Interviewer: A tryptophan on a strand stands out at this site on the MIB/HERC2 domain of human HECTD1, an E3 ubiquitin-protein ligase.

The target is: VRSQVLKYMVPGARVIRGLDWKWRDQDGSPQGEGTVTGELHNGWIDVTWDAGGSNSYRMGAEGKFDLKLAPGY

The starting antibody Fv is: VH: QVQLVQSGAEVKKPGASVKVSCKASGYTFTFYHINWMRQAPGQGLEWMGWINPITGRTKYADKFQGRVTFTLDTSISTAYMELSRLRSDDTAVYYCARIVITGLEQSAYWGQGTLVTVSS VL: DVVMTQSPLSLPVTLGQPASISCRSSQSVDYEESFNSLHWYLQKPGQSPQLLIYKISNRLSGVPDRFSGSGSGTDFTLKISRVEAEDVGVYYCMQDDGGLYTFGQGTKLEIK

Backbone model:
Amino acid sequence: VRSQVLKYMVPGARVIRGLDWKWRDQDGSPQGEGTVTGELHNGWIDVTWDAGGSNSYRMGAEGKFDLKLAPGY
Amino acid sequence: QVQLVQSGAEVKKPGASVKVSCKASGYTFTFYHINWMRQAPGQGLEWMGWINPITGRTKYADKFQGRVTFTLDTSISTAYMELSRLRSDDTAVYYCARIVITGLEQSAYWGQGTLVTVSS
Amino acid sequence: DVVMTQSPLSLPVTLGQPASISCRSSQSVDYEESFNSLHWYLQKPGQSPQLLIYKISNRLSGVPDRFSGSGSGTDFTLKISRVEAEDVGVYYCMQDDGGLYTFGQGTKLEIK
Repeated sequence: VRSQVLKYMVPGARVIRGLDWKWRDQDGSPQGEGTVTGELHNGWIDVTWDAGGSNSYRMGAEGKFDLKLAPGY
Repeated sequence: QVQLVQSGAEVKKPGASVKVSCKASGYTFTFYHINWMRQAPGQGLEWMGWINPITGRTKYADKFQGRVTFTLDTSISTAYMELSRLRSDDTAVYYCARIVITGLEQSAYWGQGTLVTVSS
Repeated sequence: DVVMTQSPLSLPVTLGQPASISCRSSQSVDYEESFNSLHWYLQKPGQSPQLLIYKISNRLSGVPDRFSGSGSGTDFTLKISRVEAEDVGVYYCMQDDGGLYTFGQGTKLEIK
């Protein structure tokens, strides 16, 4: 399941916070959607949030998954 | 290579509006917000807000709320800033910028600036 | 909301001497698991601003190691260990709250 999600986590993908999220309200208040802006690199991937700001999130790093695909994606 | 190229200088009378363009190249326009800043002559930088190119959502700094409007034309990768009911203290250089600070990318690309002069 | 206060506003320095610029935030800057952080820009004469230091102490690629940033809470410092002629310009701290920015007033560094 998680390895299947990773193949869809490509630039342009829409995402929301995932199971291992620990980044408070970086995704907005209320929590919102973001866009993947680069390729996965050593288990990290960049997101720009609709609410503003960008950061790197774990998608495999530390065995953790901060993101999942947005509904309908 | 990322570039932001702005429209040319403008001279306006008080009460008019101005619309500054910012054409982006060298990256996927919809991936990142476009910020707008200004700098009055001899003064410091002020953040005016941002626009999200994928959703069209905007955020305006309180000082500019009600007078500034950000818009887009994604077909030509261009952002616009319109400031209305101009006053002499709106005389400034206006900048657009793409600012990305993550663990994987640390970059700030600013346009060359657009001087807007408001005089009677 | 947030006010960023820089000092000094004017900083004349002899070539080769150190320089220090202070930035104080009206609210604590804490970037552990939040988006709240602090960055430094240099605007050289006639140019657009350029990022020097991100997230308090990290030099952007290509920025000389004579530049260093430090601080925590509300008090932050940019230091230049040996000022060179190319360092002339206006230095700004910028608080970054999830893509909402607040600039300090700027510090004009000049060679005397």

How are designs compared?

Designer: Every structure and outcome comes from computed predictions of the interface, not from measurement. Numbering is sequential along each chain. Binder residues carry VH or VL, and the rest are the target's.

Interviewer: Take VH Y to L at position 32 and I to S at position 54. The tyrosine rests on T37, while the isoleucine grazes R14, T35 and D50.

Designer: The design ranks higher and becomes the running best. Both new residues only skim the target, and VH R57 gains contact with A51. These contacts don't clearly explain the improvement.

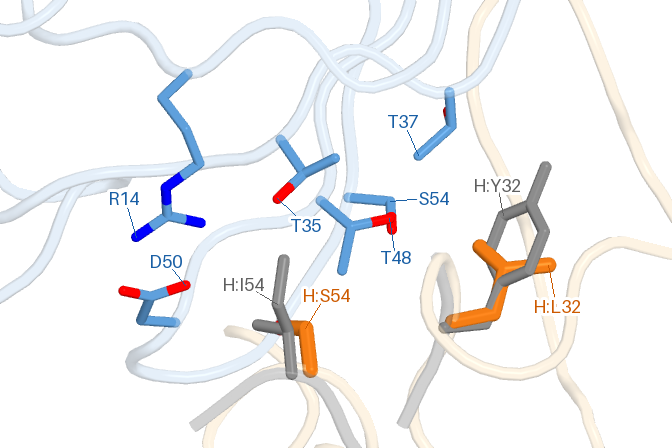
VH Y to L at position 32 and I to S at position 54 near T37 and R14, with old side chains gray, new ones orange and target residues blue. Here and below, any dashes link polar atoms that lie close in one sampled model; the discussion ignores those that don't recur across predictions.

Interviewer: What about VH N to F at position 52 and T to Y at position 102? The asparagine brushes D50; the threonine hydrogen-bonds to D46 and lies against S54 and N55.

Designer: Predicted binding is greatly reduced. The phenylalanine meets T48 and D50, and the tyrosine holds N55 but loses D46. That lost bond or the added bulk may be responsible.

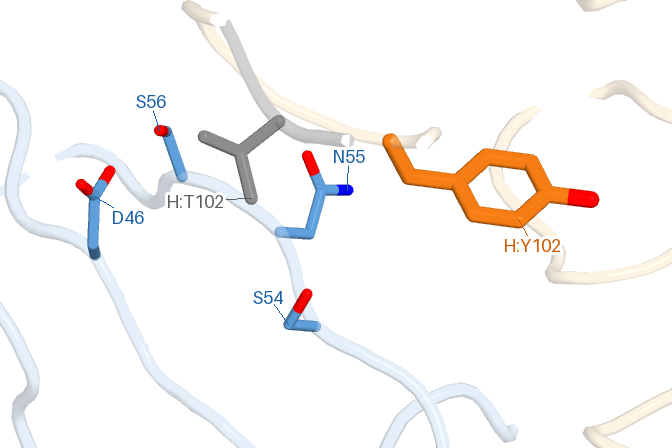
VH T to Y at position 102, with D46, S54 and N55.

Interviewer: And VL D to E at position 30 with F to G at position 35? The aspartate has no steady contact, while the ring covers Q26, W49 and G53 through N55.

Designer: Computed binding is about the same. The glycine scarcely reaches Q26, but VL K55 gains a hydrogen bond to N55, perhaps compensating.

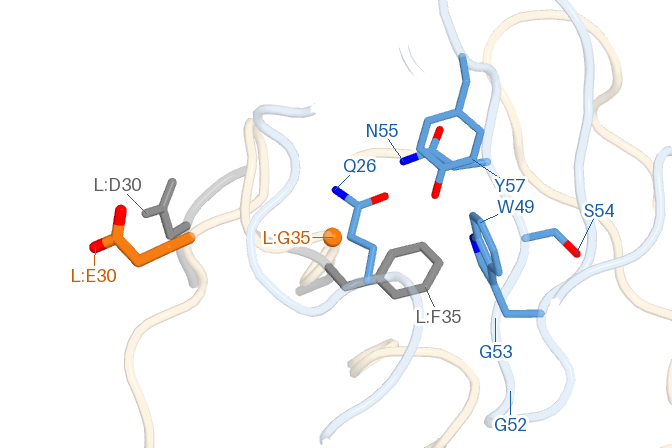
VL F to G at position 35 and D to E at position 30, with Q26, W49 and N55.

Interviewer: Suppose that ring changes from F to I at position 35, with VL E to Y at position 33. The glutamate touches W23 and bonds through its backbone to Q26.

Designer: That ranks far lower. The tyrosine spans K22 through R24, and the isoleucine keeps Q26, G53 and S54. VH F31 loses T35 and its bond to T48, so the wider fit may shift, but the cause is unclear.

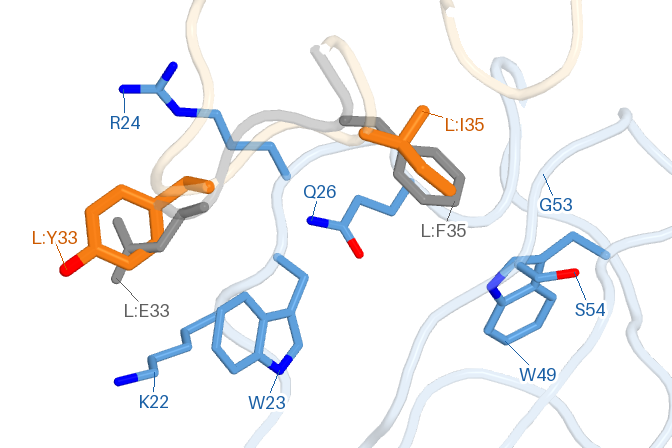
VL F to I at position 35 and E to Y at position 33, with W23, Q26 and G53.

Interviewer: Consider VH L to Y at position 32 and VL G to K at position 98. The leucine skims T37, T48 and S54; the glycine shares a backbone hydrogen bond with G53.

Designer: Predicted affinity is higher, making this the running best. The restored tyrosine bonds to the T37 backbone. The lysine keeps the G53 bond, touches Q26 and forms a salt bridge with acidic D25. Either change could contribute.

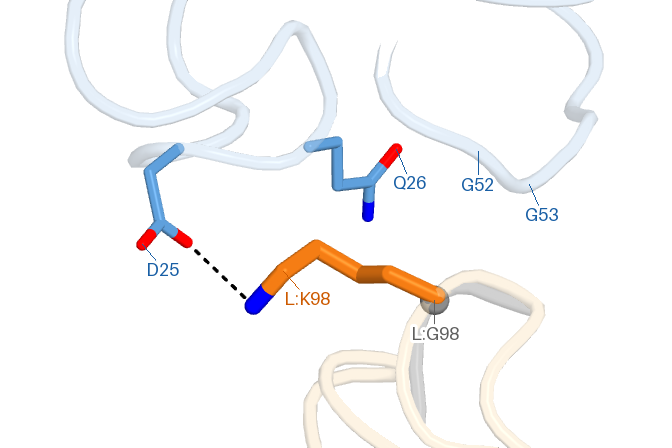
VL G to K at position 98, with D25, Q26 and G53.

Interviewer: How about VH R to N at position 57 and L to S at position 104? The arginine lies on D50 and A51. The leucine nestles against H41 and W44 through D46, its backbone bonded to S56.

Designer: Predicted binding is essentially unchanged. The asparagine makes no lasting contact, but the serine hydrogen-bonds to D46, possibly offsetting the lost packing.

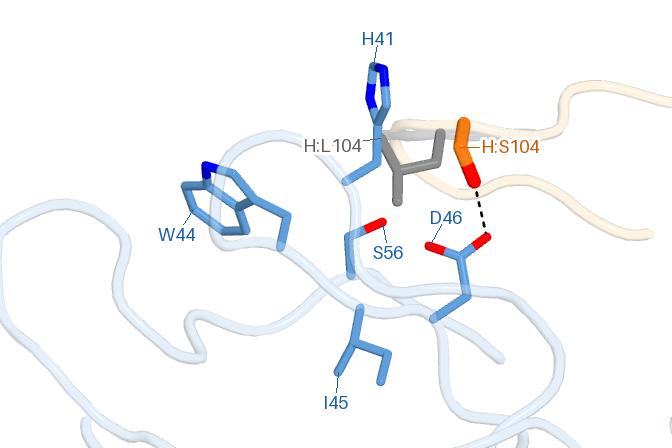
VH L to S at position 104, with H41, W44 and D46.

Interviewer: Now VH S to L at position 54, VH G to R at position 103 and VL S to Y at position 37. The VH serine grazes R14 and T35, the glycine's backbone bonds to S56, and the VL serine has no steady partner.

Designer: Computed binding goes up slightly, and this becomes the running best. The leucine leans on R14, the arginine keeps the backbone bond while lying against W44 and S56, and the tyrosine hydrogen-bonds to N55. Longer side chains plausibly fill gaps, though none can be credited alone.

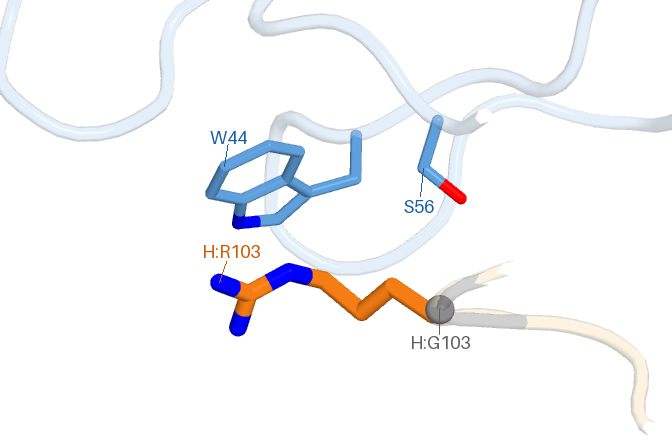
VH G to R at position 103, with W44 and S56.

Interviewer: At those R14 and W44 contacts, take VH L to W at position 54 and R to I at position 103. Add VL K to T at position 55, where the lysine brushes N55.

Designer: It ranks slightly lower. The tryptophan covers G12, R14 and T35, and the isoleucine retains the arginine's contacts. The threonine is out of contact and VL Y37 loses its N55 bond, but no single cause stands out.

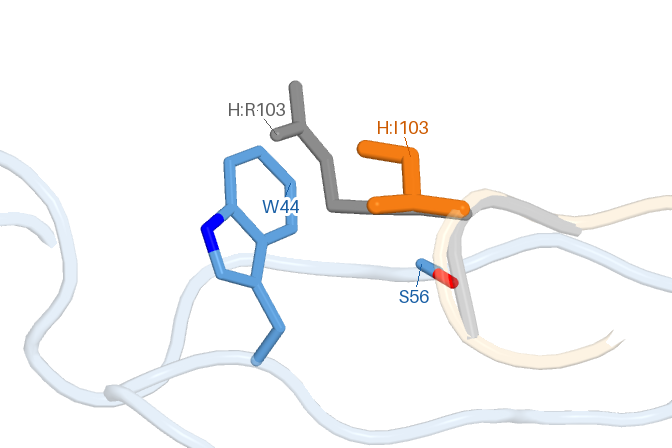
VH R to I at position 103, with W44 and S56.

Interviewer: In VL, what of D to E at position 30, E to Y at position 33 and K to N at position 98? The old residues pair with R24, touch W23 and pair with D25, respectively.

Designer: Predicted affinity holds about level. The glutamate preserves the R24 salt bridge, the tyrosine bonds to K22, and the asparagine bonds to the Q26 and G53 backbones. These may replace the D25 pairing.

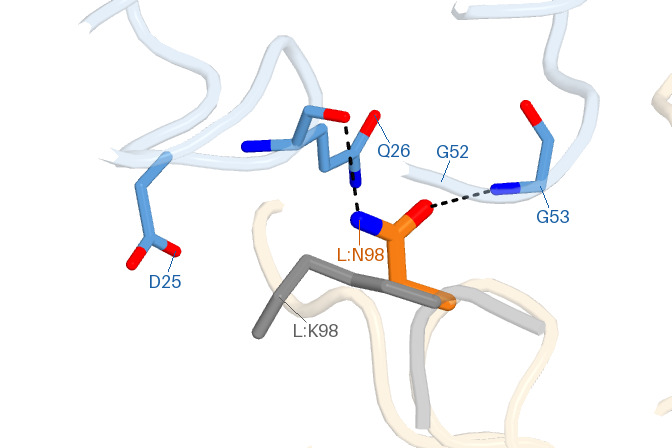
VL K to N at position 98, with D25, Q26 and G53.

Interviewer: In VH, take F to L at position 31, W to V at position 50 and L to E at position 104. The phenylalanine covers P11, G12, T35 and T37, the tryptophan A51 and G52, and the leucine the W44 patch.

Designer: Computed binding goes down. The new leucine's packing shrinks to T37, the valine loses contact, and the glutamate bonds to H41. Reduced packing could explain it, as could extra negative charge near D46.

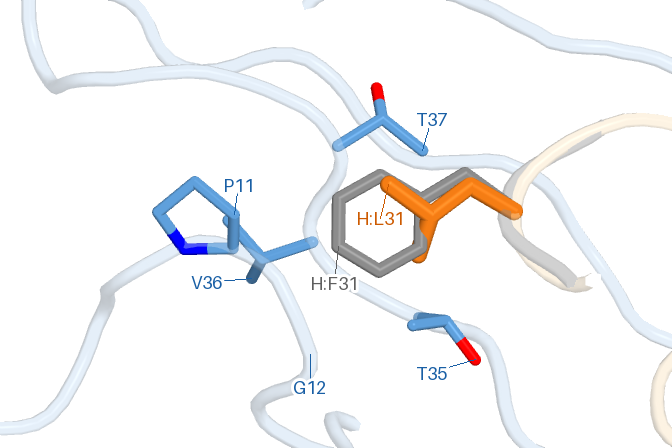
VH F to L at position 31, with P11, G12, T35 and T37.

Interviewer: What about VL E to Y at position 33 and K to G at position 98, which currently contact W23 and D25, respectively?

Designer: The ranking hardly moves. The glycine gives up the salt bridge, while the tyrosine spreads over K22 through R24 and VL F35 gains packing, perhaps balancing the loss.

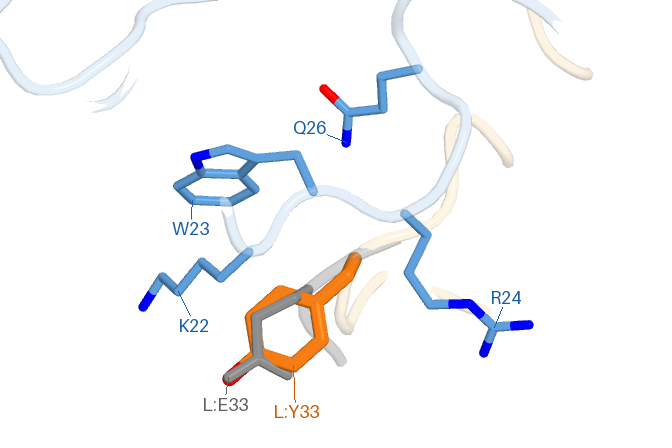
VL E to Y at position 33, with K22, W23 and R24.

Interviewer: Consider VH F to Q at position 31, VH N to M at position 52 and VL S to E at position 34. The old residues cover the P11 patch, graze W49 and D50, and touch W23, respectively.

Designer: Predicted binding stays similar. The glutamine keeps only a backbone bond to T48, the methionine rests on T48, and the glutamate's backbone bonds to Q26. The ring seems dispensable in this combination.

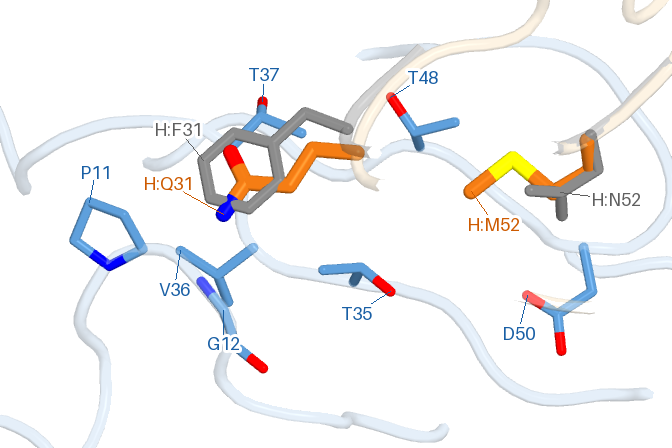
VH F to Q at position 31 and N to M at position 52, with P11, T48 and D50.

Interviewer: Return to VH R to N at position 57 and L to S at position 104, at the D50 and W44 contacts. Add VL D to N at position 97, which has no steady partner.

Designer: It ranks about the same. Neither asparagine engages the target. The serine bonds to D46, and VH E105 no longer sits close to that like charge, which may compensate.

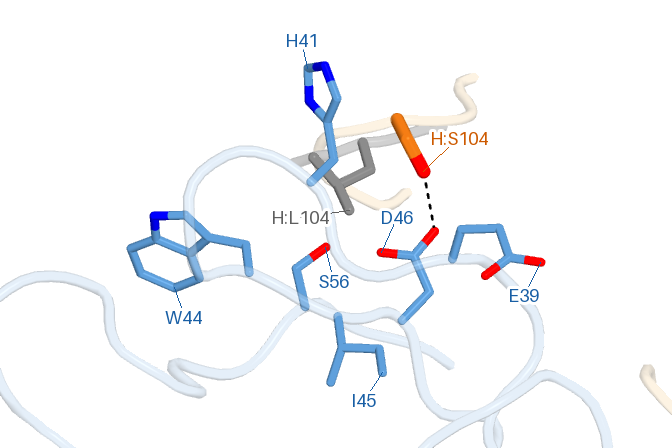
VH L to S at position 104, with H41, W44 and D46.

Interviewer: And VH L to Y at position 54 with R to N at position 57? The leucine touches R14, the arginine D50 and A51.

Designer: Computed binding holds steady. The tyrosine keeps R14, and as the asparagine drops away, VH T55 meets D50, possibly standing in.

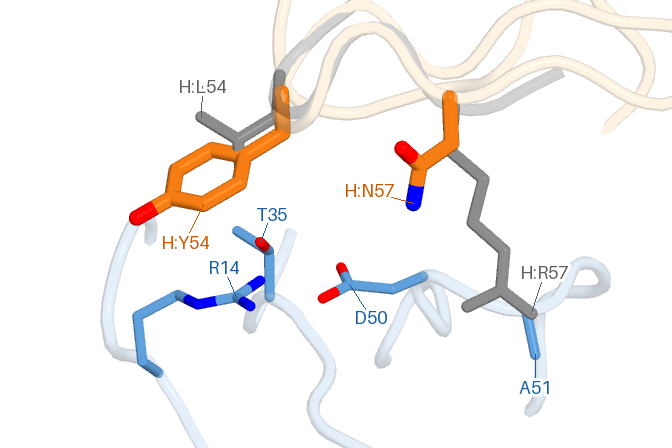
VH L to Y at position 54 and R to N at position 57, with R14, D50 and A51.

Interviewer: Suppose VH R to N at position 57 and L to S at position 104 come with VL E to Y at position 33. The old residues touch D50, W44 and W23, respectively.

Designer: Predicted affinity is much the same. The serine bonds to D46 and the tyrosine to K22, so polar contacts may again offset lost packing.

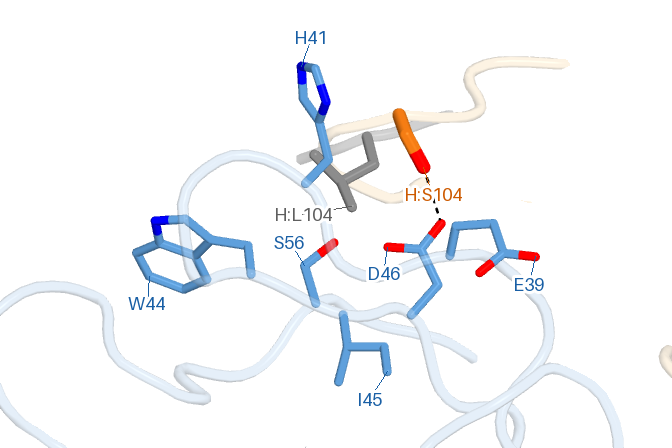
VH L to S at position 104, with E39, W44 and D46.

Interviewer: What of VH R to K at position 57, with VL E to K at position 33 and K to G at position 98? Their present partners include D50, W23 and D25, respectively.

Designer: Predicted binding barely shifts. VH K57 only skims D50 and A51, while VL K33 and VL G98 bond through their backbones to R24 and G53. The replaced side chains may matter little.

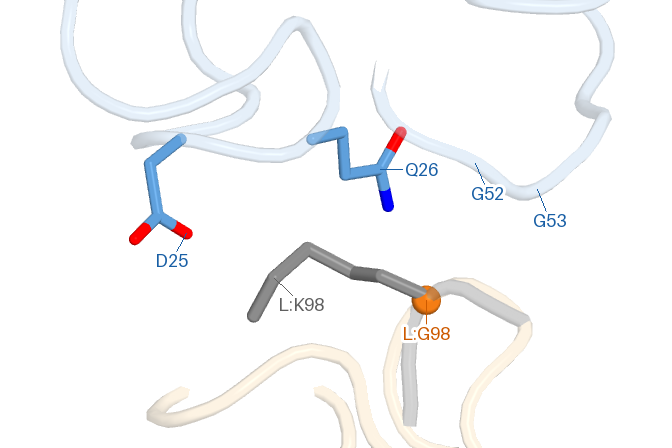
VL K to G at position 98, with D25, Q26 and G53.

Interviewer: And just VL E to K at position 33 and K to G at position 98, at those W23 and D25 contacts?

Designer: The ranking is similar. The lysine has no stable contact and the glycine grazes G52 and G53. A new salt bridge from VL E32 to R24 may compensate.

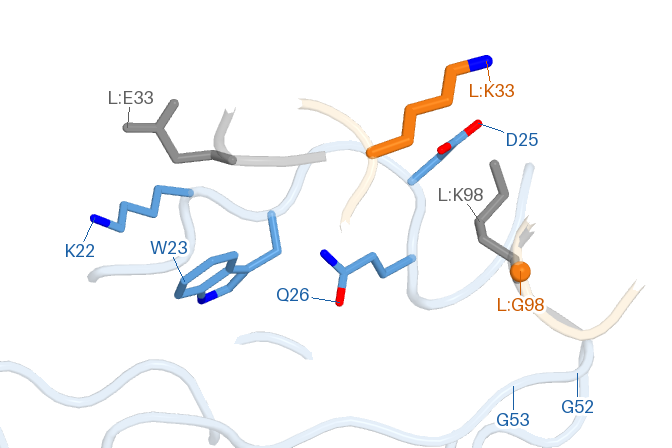
VL K to G at position 98 and E to K at position 33, with W23, D25 and G53.

Interviewer: Combine VH R to N at position 57 and L to S at position 104 with VL K to G at position 98, replacing residues that touch D50, W44 and D25.

Designer: Computed binding is about unchanged. The glycine just brushes A51 through G53. The serine bonds to D46 and VH E105 is no longer near that acid, perhaps balancing the losses.

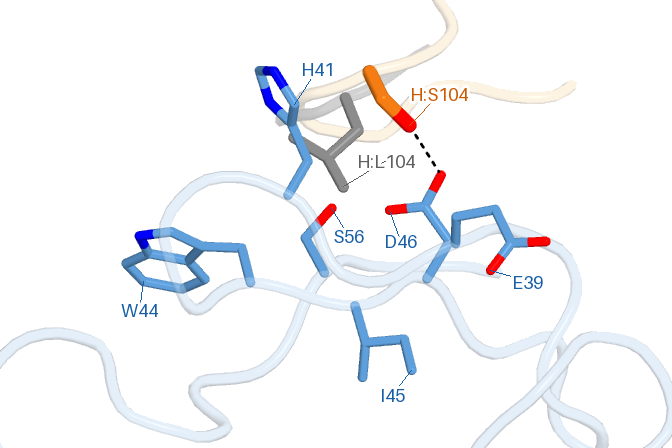
VH L to S at position 104, with W44, D46 and S56.

Interviewer: Which design is best overall?

Designer: The one that differs from the start by VH I to L at position 54 and G to R at position 103, plus VL S to Y at position 37 and G to K at position 98. It ranks far higher than the start, with a confidently predicted interface.

Its sequence is: VH: QVQLVQSGAEVKKPGASVKVSCKASGYTFTFYHINWMRQAPGQGLEWMGWINPLTGRTKYADKFQGRVTFTLDTSISTAYMELSRLRSDDTAVYYCARIVITRLEQSAYWGQGTLVTVSS VL: DVVMTQSPLSLPVTLGQPASISCRSSQSVDYEESFNYLHWYLQKPGQSPQLLIYKISNRLSGVPDRFSGSGSGTDFTLKISRVEAEDVGVYYCMQDDKGLYTFGQGTKLEIK

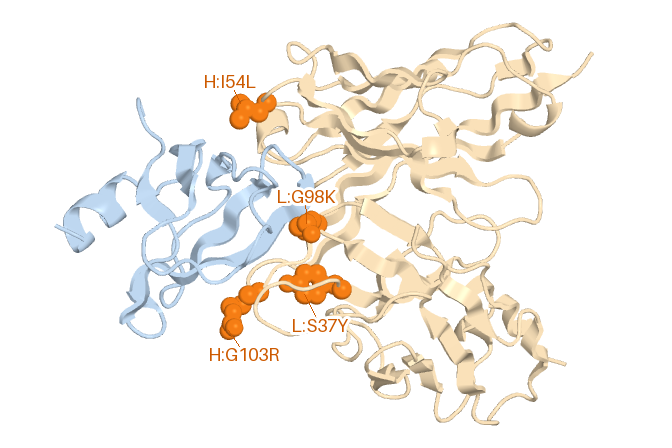
The whole final complex, with the target pale blue, the binder pale orange and side chains that differ from the start as orange spheres.

Interviewer: What does this target want from a binder?

Designer: The predictions favor VH positions 102 to 104 lying across the strands bearing W44, D46 and S56. That means a small hydrogen-bonding threonine, then a long arginine, then a leucine for packing or a serine to bond with D46. Around them, they favor aromatics at VH 31, 32 and 50, leucine or tyrosine at VH 54 against R14, and tyrosine at VL 37 reaching N55. Lysine at VL 98 complements D25, though that position, VL 33 and VH 57 tolerate alternatives.

Because changes come in groups, the warnings apply to combinations. The predictions most disfavor bulky aromatics at both VH 52 and 102, and VL I35 with VL Y33. They also disfavor shrinking VH 31 and 50 while placing an acid at VH 104.